Fitting an antibody to a helical face of HPr

How do you grip a surface that offers so little to hold? This site on the phosphocarrier protein HPr is largely helical and rich in alanine, with polar and charged side chains scattered around it. A binder has to cover the small nonpolar groups while giving their polar neighbours hydrogen-bond partners.

Target sequence: MSEANGQPLVRELPILNKKGLHARASAKFVQTVENFPDAEVKVTRNGETVHGSSIMGLMMLSAGIGSSITVETSGAQAAEAMAAIEALLADRFHEEE

Starting antibody Fv: VH: QVQLVQSGAEVKKPGSSVKVSCKASGGSINQFPISWVRQAPGQGLEWMGWIFRAPGVTNYAQKFQGRVIITADESSNTAYMELNSLKSEDTAVYYCAKVQLIPSSATSGYYILFLDIWGQGTMVTVSS VL: DIVLTQTPLSLPVSLGDQASISCRSSQSLVDSDGNNYLHWYLQKPGQSPKLLIYKASERASGVPDRFSGSGSGTDFTLKISRVEAEDLGVYFCSQAEFMSPFTFGAGTKLELK

This is the structural model for those sequences.
């Protein structure tokens, strides 16, 4: 139980891109998550929780620039999945603004 | 267990470019960052940058910004480092290495990062 | 960028000696949870570097217990209680934080007198 591998992680991550979790950003989020078959990802905003693999779910959170989302990862690849999501959001979903 | 095997030694002229490959086995390059580190003869280690293929993010050391391009190809499970406008001082062994991430806690935003698996190194000699 | 300063740069020893190598960081490497982002690598002659110690004091898999790391914040030490021939090579300290540049110390060459 002292090993970090597989331990659930919960982090609040800011939305830094101008358009927020619109269709393209949500698709990139899902594409990133899908690289980690041994990780489960949940995303929460304003009390609503969706699967990190659902483009429609992510869009329905309506997370715009300046807001945040709470991301939970679990399973054997929880750490790698969380780090990948953090990197994507910090890079503003590869959007220039 | 992940293994990293690099392409063979190269001899290059000043002003040219080199592209070193790093093929992973025992794991997918999409799932962990790959870092590139070089070592000039008789010198220490110098970090060049990394790629995290899953989110499509790269990070370059300032010294190499504008000269280095780090890429990865999922279908071949191979990362690449291209260094342009070569100079004699770029003569070095170039290593790829897997970045290991350990979260520092379940809820705080920190990661402990180190290079746990290294490729065998690729000697690049730049001479006229 | 964080600067890591290793001392000494060369450490001549006899087999069986105790060896001590210092790494000093220009910035604190301890986080709010008490973890130190300082790691040690050994590069044996003709080989790639290999992880020796992570988190200042944790031995990597297969590393003998004659190796110990200590220190916190800015001052770190690697000790070898009894040097063996297989321990010869160059020791590097290193730090890395997520989304930040990695840095290495200049290295300490452990060599026979």
């Amino acid at each position: 139980m002292s090993e970090a591998n597989g331990q659930p992680l919960v982090r609040e991550l800011p939305i830094l891109n101008k358009k927020g979790l619109h269709a393209r950003a949500s698709a990139k989020f899902v594409q990133t998550v899908e690289n980690f078959p041994d990780a489960e990802v949940k995303v929460t905003r304003n009390g609503e929780t969706v699967h990190g693999s659902s483009i429609m779910g992510l869009m329905m959170l309506s997370a715009g620039i300046g807001s945040s989302i709470t991301v939970e990862t679990s399973g054997a690849q929880a750490a790698e999945a969380m780090a990948a999501i953090e990197a994507l959001l910090a890079d503003r979903f590869h959007e220039e603004e | 267990q992940v293994q990293l095997v690099q392409s063979g030694a190269e001899v290059k002229k000043p002003g040219s470019s080199v592209k070193v490959s790093c093929k992973a086995s025992g794991g997918s390059i999409n799932q962990f960052p790959i870092s590139w580190v070089r070592q000039a003869p008789g010198q220490g280690l110098e970090w060049m940058g990394w790629i995290f293929r899953a989110p499509g993010v790269t990070n370059y050391a300032q010294k190499f910004q504008g000269r280095v391009i780090i890429t990865a190809d999922e279908s071949s499970n191979t990362a690449y480092m291209e260094l342009n406008s070569l100079k004699s001082e770029d003569t070095a062994v170039y290593y790829c290495a897997k970045v290991q991430l350990i979260p520092s806690s379940a809820t705080s935003g920190y990661y402990i990062l180190f290079l746990d698996i290294w490729g065998q190194g690729t000697m690049v000699t730049v001479s006229s | 960028d964080i600067v890591l300063t290793q001392t000494p740069l060369s450490l001549p020893v006899s087999l069986g000696d105790q060896a001590s190598i210092s790494c000093r960081s220009s910035q604190s490497l301890v986080d709010s949870d008490g973890n130190n982002y300082l790691h040690w690598y050994l590069q044996k002659p003709g080989q790639s570097p290999k992880l020796l110690i992570y988190k200042a004091s944790e031995r990597a898999s297969g590393v003998p217990d004659r190796f110990s790391g200590s220190g916190s914040g800015t001052d770190f030490t690697l000790k070898i209680s009894r040097v063996e021939a297989e321990d010869l090579g160059v020791y590097f300290c290193s730090q890395a934080e997520f989304m930040s540049p990695f840095t290495f110390g200049a290295g300490t060459k452990l060599e026979l007198k």

Residues are numbered sequentially along each chain, without an antibody numbering scheme. Every structure and outcome here is computed, and none has been confirmed by experiment. Each variant is built on the current lead, the best design so far, and compared with it.

1. Problem: Heavy-chain Pro33, in CDR-H1, makes no steady contact with HPr. Is P33I likely to make the binder stickier? Solution: Yes, it is predicted to be stickier and becomes the current lead. Ile33 makes no steady contact either. Elsewhere, heavy-chain Leu101 gains packing on HPr Ala79 while some other packing is lost, so the benefit is probably indirect.

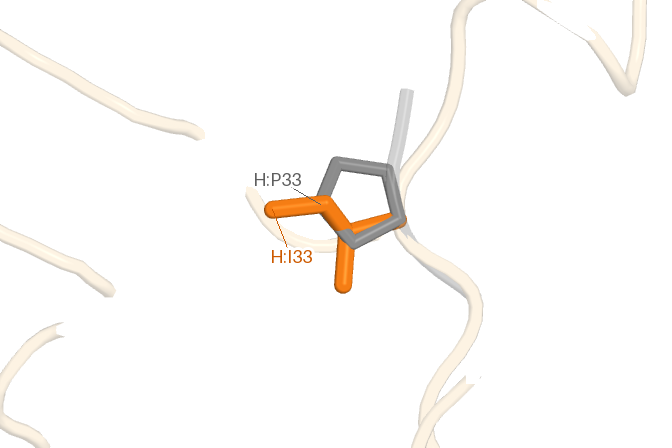
Heavy-chain P33I, with no target residue close enough to draw; close-ups show the old side chain in gray, the new one in orange and target residues in blue. Dashes in these pictures mark polar contacts in a single prediction; the description keeps to bonds found in a majority of the models.

2. Problem: Heavy-chain Gly56, in CDR-H2, only grazes HPr His94. Could G56K weaken the interaction? Solution: Yes, it is predicted to weaken it greatly. The lysine just brushes HPr Asp91 and His94, and heavy-chain Ala54 and Leu101 lose some packing. Giving up a flexible glycine beside heavy-chain Pro55 may strain the loop.

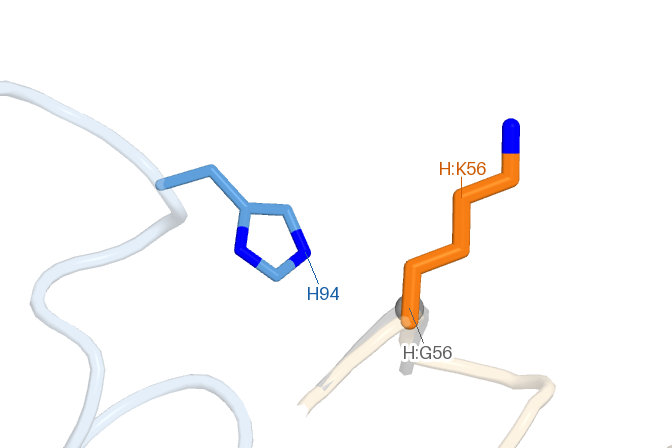
Heavy-chain G56K beside HPr His94.

3. Problem: Heavy-chain Leu101, in CDR-H3, packs against HPr Ala79 and Ala83. Which word fits the L101W variant's binding, stronger or weaker? Solution: Much weaker, by prediction. No reliable bound arrangement emerges, probably because the broad indole ring cannot fit so close to the helix.

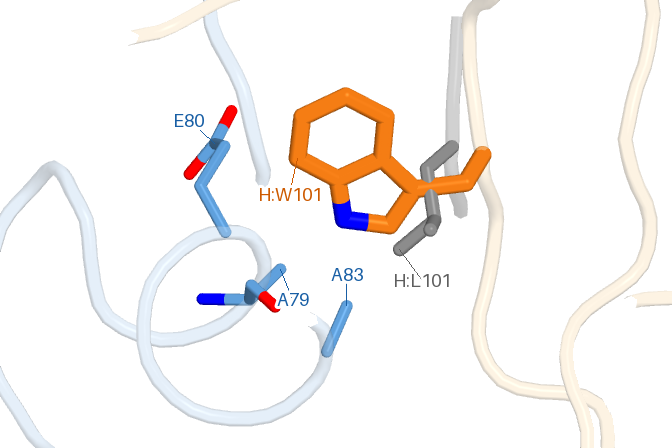
Heavy-chain L101W laid onto the earlier design's pose, with HPr Ala79, Glu80 and Ala83.

4. Problem: Heavy-chain Pro55 rests on HPr Ala84 and Leu88, and its backbone hydrogen-bonds to His94. How does P55A affect the bound state? Solution: The modelled bound state is stabilised, making this the current lead. Alanine gives up Leu88 but keeps the other contacts. The backbones of heavy-chain Ala54, Gly56 and Ala106 gain hydrogen bonds to HPr Thr32, His94 and Arg11, respectively. Removing the proline ring plausibly lets CDR-H2 settle.

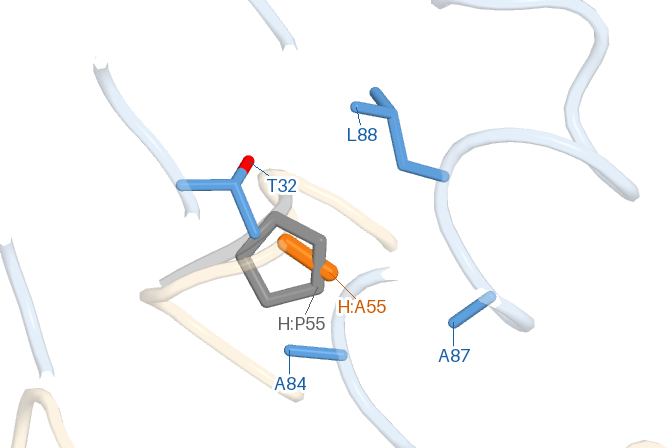
Heavy-chain P55A with HPr Thr32, Ala84, Ala87 and Leu88.

5. Problem: Heavy-chain Leu101 still covers HPr Ala79 and Ala83. Does L101I reduce affinity? Solution: No, predicted affinity is about the same, and the current lead stays. Isoleucine holds only Ala83, while light-chain Phe98 picks up HPr Glu86. An aliphatic side chain of equal size seems to serve equally well.

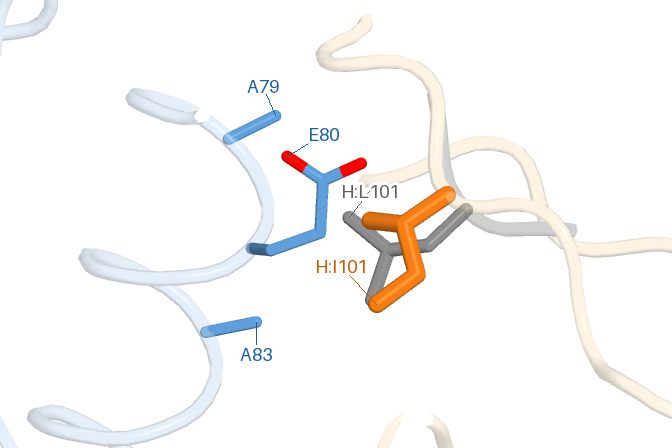
Heavy-chain L101I with HPr Ala79, Glu80 and Ala83.

6. Problem: Heavy-chain Ala54 sits against HPr Asn35 and Phe36, with a backbone hydrogen bond to Thr32. In CDR-H3, the Ser105 and Ser108 backbones bond to HPr Arg11, while Thr107 skims Val10 and Arg11. Would you expect heavy-chain A54Y/S105Y/T107V/S108G to loosen the hold? Solution: Yes, the predicted hold loosens sharply, leaving no dependable pose. Crowding by tyrosine at 54 is plausible, but no single replacement can be blamed.

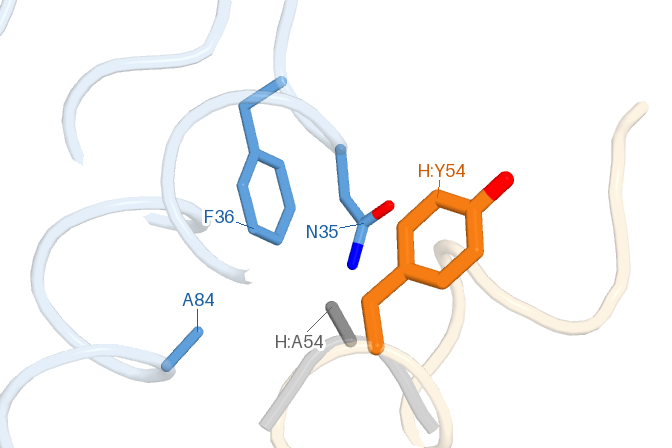
Heavy-chain A54Y with HPr Asn35, Phe36 and Ala84.

7. Problem: Light-chain Met99, in CDR-L3, leans on HPr Ala87. Is M99L likely to make the binder stickier? Solution: No, predicted binding is essentially unchanged, as is the current lead. Leucine covers the same alanine, suggesting that either nonpolar side chain suffices.

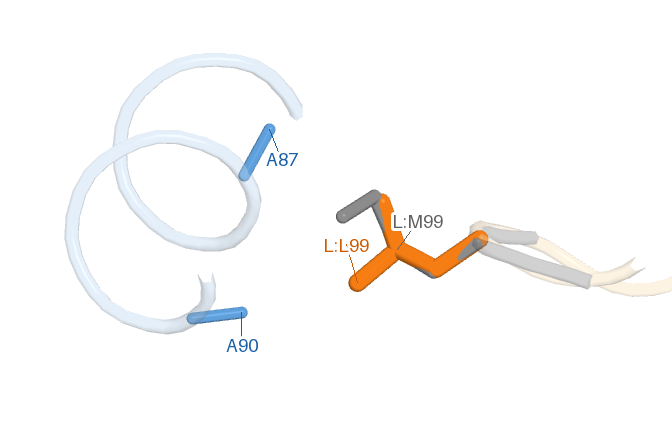
Light-chain M99L with HPr Ala87 and Ala90.

8. Problem: Heavy-chain Ala55 touches HPr Ala84 and bonds to His94 through its backbone. Could A55F weaken the interaction? Solution: Yes, a severe weakening is predicted, with no trustworthy placement of the antibody. This position faces the target's helices at close range and probably lacks room for a phenyl ring.

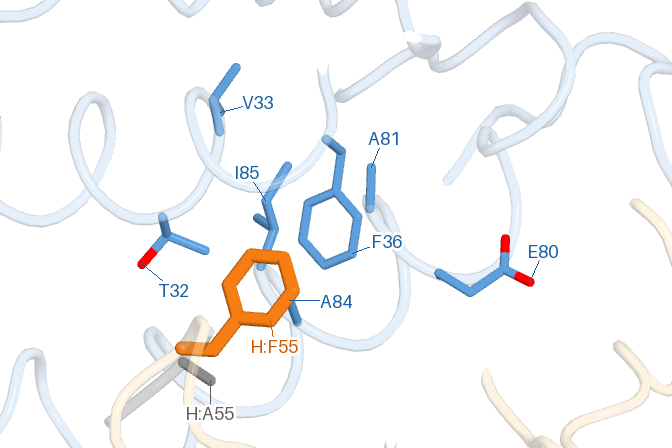
Heavy-chain A55F laid onto the earlier design's pose, with HPr Thr32, Val33, Phe36, Glu80, Ala81, Ala84 and Ile85.

9. Problem: Heavy-chain Ala54 combines packing on HPr Asn35 and Phe36 with its backbone bond to Thr32. Is the A54V variant's binding stronger or weaker? Solution: Far weaker in the prediction. Valine keeps the packing but loses the hydrogen bond, and heavy-chain Phe52 comes off HPr Phe36. Even two extra methyl groups may hold the loop too far out.

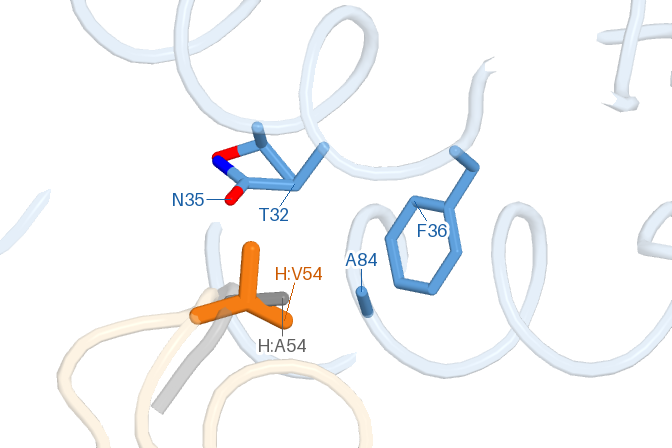
Heavy-chain A54V with HPr Thr32, Asn35, Phe36 and Ala84.

10. Problem: The heavy-chain Gly56 backbone bonds to HPr His94, and the Ala106 backbone to Val10 and Arg11. Heavy-chain Leu101 covers HPr Ala79 and Ala83, and light-chain Met99 covers Ala87. What does heavy-chain G56K/L101I/A106P with light-chain M99L do to the bound state? Solution: The computed bound state is stabilised, and all four replacements enter the current lead. The backbone bonds survive, Lys56 adds packing on HPr His94, and Pro106 reaches Gln7. Ile101 and Leu99 behave as they did alone. Proline may stiffen CDR-H3, and lysine may fit better now that its neighbour is alanine, but neither idea is tested separately.

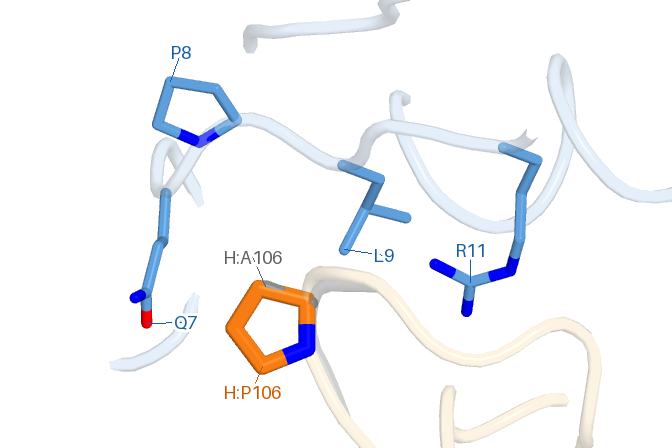
Heavy-chain A106P with HPr Gln7, Pro8, Leu9 and Arg11.

11. Problem: Heavy-chain Phe52, heavy-chain Tyr111 and light-chain Phe98 surround HPr Ala83. Phe52 also covers Ala84, the other two contact Glu86, and the heavy-chain Ser105 backbone bonds to Arg11. Does heavy-chain F52L/S105G/Y111S with light-chain F98A reduce affinity? Solution: Yes, predicted affinity drops steeply, and no convincing complex forms. Removing three aromatic rings probably uncovers the central helix, though the individual contributions are unknown.

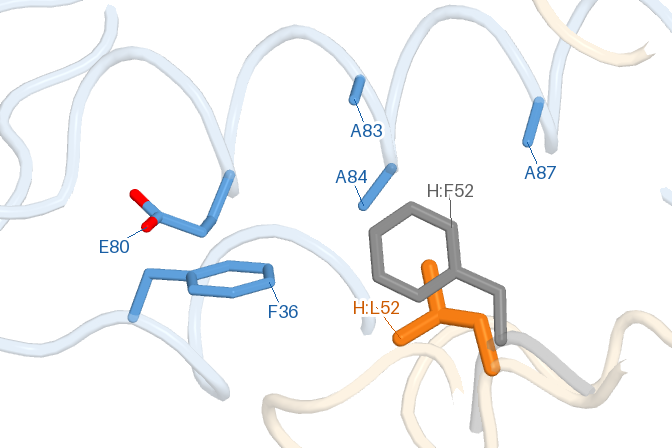
Heavy-chain F52L laid onto the earlier design's pose, with HPr Phe36, Glu80, Ala83, Ala84 and Ala87.

12. Problem: Heavy-chain Gln31 lies on HPr Phe36 and hydrogen-bonds to Gln77 and the Asn35 backbone. Would you expect Q31N to loosen the hold? Solution: Yes, the modelled hold is much looser. Asparagine keeps Asn35 and Phe36 but misses Gln77, and heavy-chain Ala54 loses its bond to HPr Thr32. One methylene shorter, the amide apparently cannot span both partners.

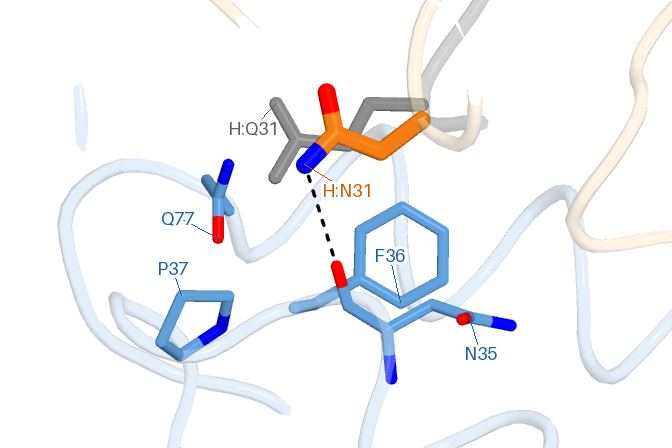
Heavy-chain Q31N with HPr Asn35, Phe36, Pro37 and Gln77.

13. Problem: Heavy-chain Lys56 packs against HPr His94 and bonds to it through the backbone. Is K56L likely to make the binder stickier? Solution: No, it is predicted to be less sticky. Leucine retains both interactions, so the contacts do not explain the loss. A positive charge may suit this acidic target in the present loop, although no salt bridge appears.

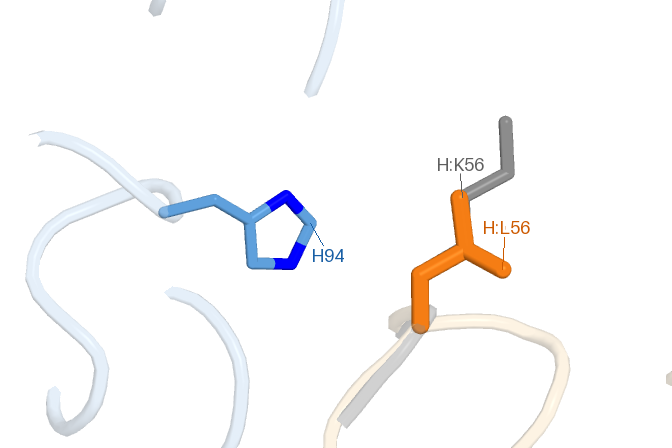
Heavy-chain K56L beside HPr His94.

14. Problem: Heavy-chain Tyr111 covers HPr Ala83 and hydrogen-bonds to Glu86. Could Y111H weaken the interaction? Solution: Yes, the prediction is that it does. Histidine makes the same contacts, leaving the cause unclear, though its smaller, more polar ring may shield the alanine less well.

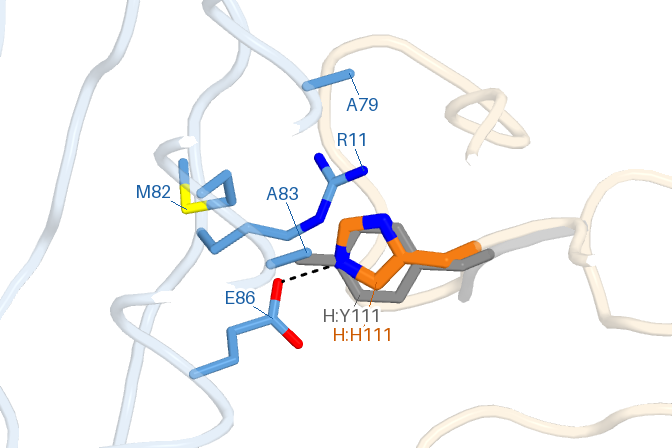
Heavy-chain Y111H with HPr Arg11, Ala79, Met82, Ala83 and Glu86.

15. Problem: Heavy-chain Phe52 covers HPr Ala83 and Ala84, Pro103 covers Leu9 and Ala79, and the Ser108 backbone bonds to Arg11. Light-chain Leu99 rests on HPr Ala87. Does heavy-chain F52L/P103L/S108R with light-chain L99F bind more strongly or more weakly? Solution: More weakly, as modelled. Leu52 loses Ala83, Leu103 loses Ala79, and Arg108 merely brushes the like-charged Arg11. Phe99 spreads onto HPr Glu86 and Ala90, seemingly too little to offset the combined losses.

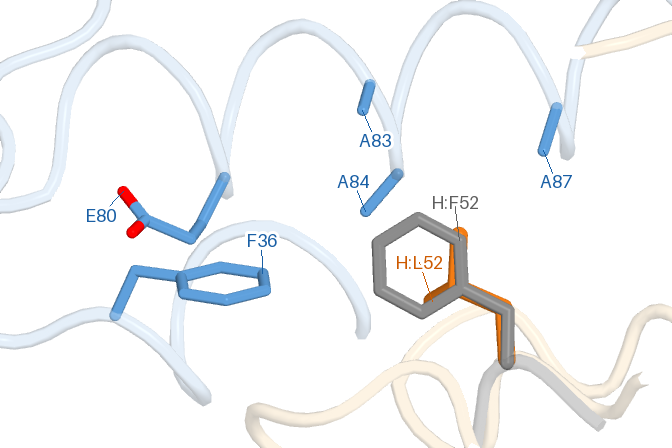
Heavy-chain F52L with HPr Phe36, Glu80, Ala83, Ala84 and Ala87.

The best design overall is variant 10, carrying heavy-chain P33I/P55A/G56K/L101I/A106P and light-chain M99L. It is predicted to bind far better than the starting antibody, with a confidently modelled interface.

Final sequence: VH: QVQLVQSGAEVKKPGSSVKVSCKASGGSINQFIISWVRQAPGQGLEWMGWIFRAAKVTNYAQKFQGRVIITADESSNTAYMELNSLKSEDTAVYYCAKVQIIPSSPTSGYYILFLDIWGQGTMVTVSS VL: DIVLTQTPLSLPVSLGDQASISCRSSQSLVDSDGNNYLHWYLQKPGQSPKLLIYKASERASGVPDRFSGSGSGTDFTLKISRVEAEDLGVYFCSQAEFLSPFTFGAGTKLELK

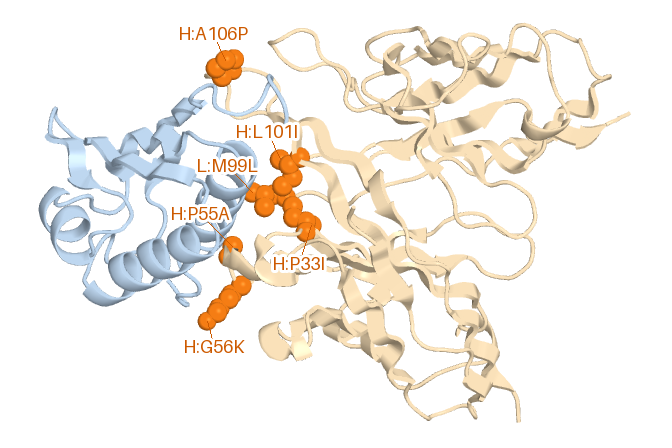
The whole final complex, with HPr pale blue, the antibody pale orange and side chains that differ from the start as orange spheres.

So what does HPr want? The predictions favor nonpolar cover over Ala83, Ala84 and Ala87. Aromatic rings at heavy-chain 52 and 111 and light-chain 98 supply much of it, with tyrosine preferred over histidine at 111, where it also bonds to HPr Glu86. Heavy-chain 101 takes leucine or isoleucine, and light-chain 99 takes methionine or leucine.

Around that core, they favor glutamine at heavy-chain 31 to bridge HPr Asn35 and Gln77, and alanines at heavy-chain 54 and 55, whose backbones bond to HPr Thr32 and His94. Lysine beats leucine at heavy-chain 56, but fares poorly in the earlier loop containing Pro55. Isoleucine at heavy-chain 33 helps without steady contact, and the CDR-H3 backbone from 105 to 108 holds HPr Val10 and Arg11.

The predictions argue against enlarging heavy-chain 54, placing large rings at heavy-chain 55 or 101, shortening heavy-chain Gln31, or stripping the aromatic cover from the central helix.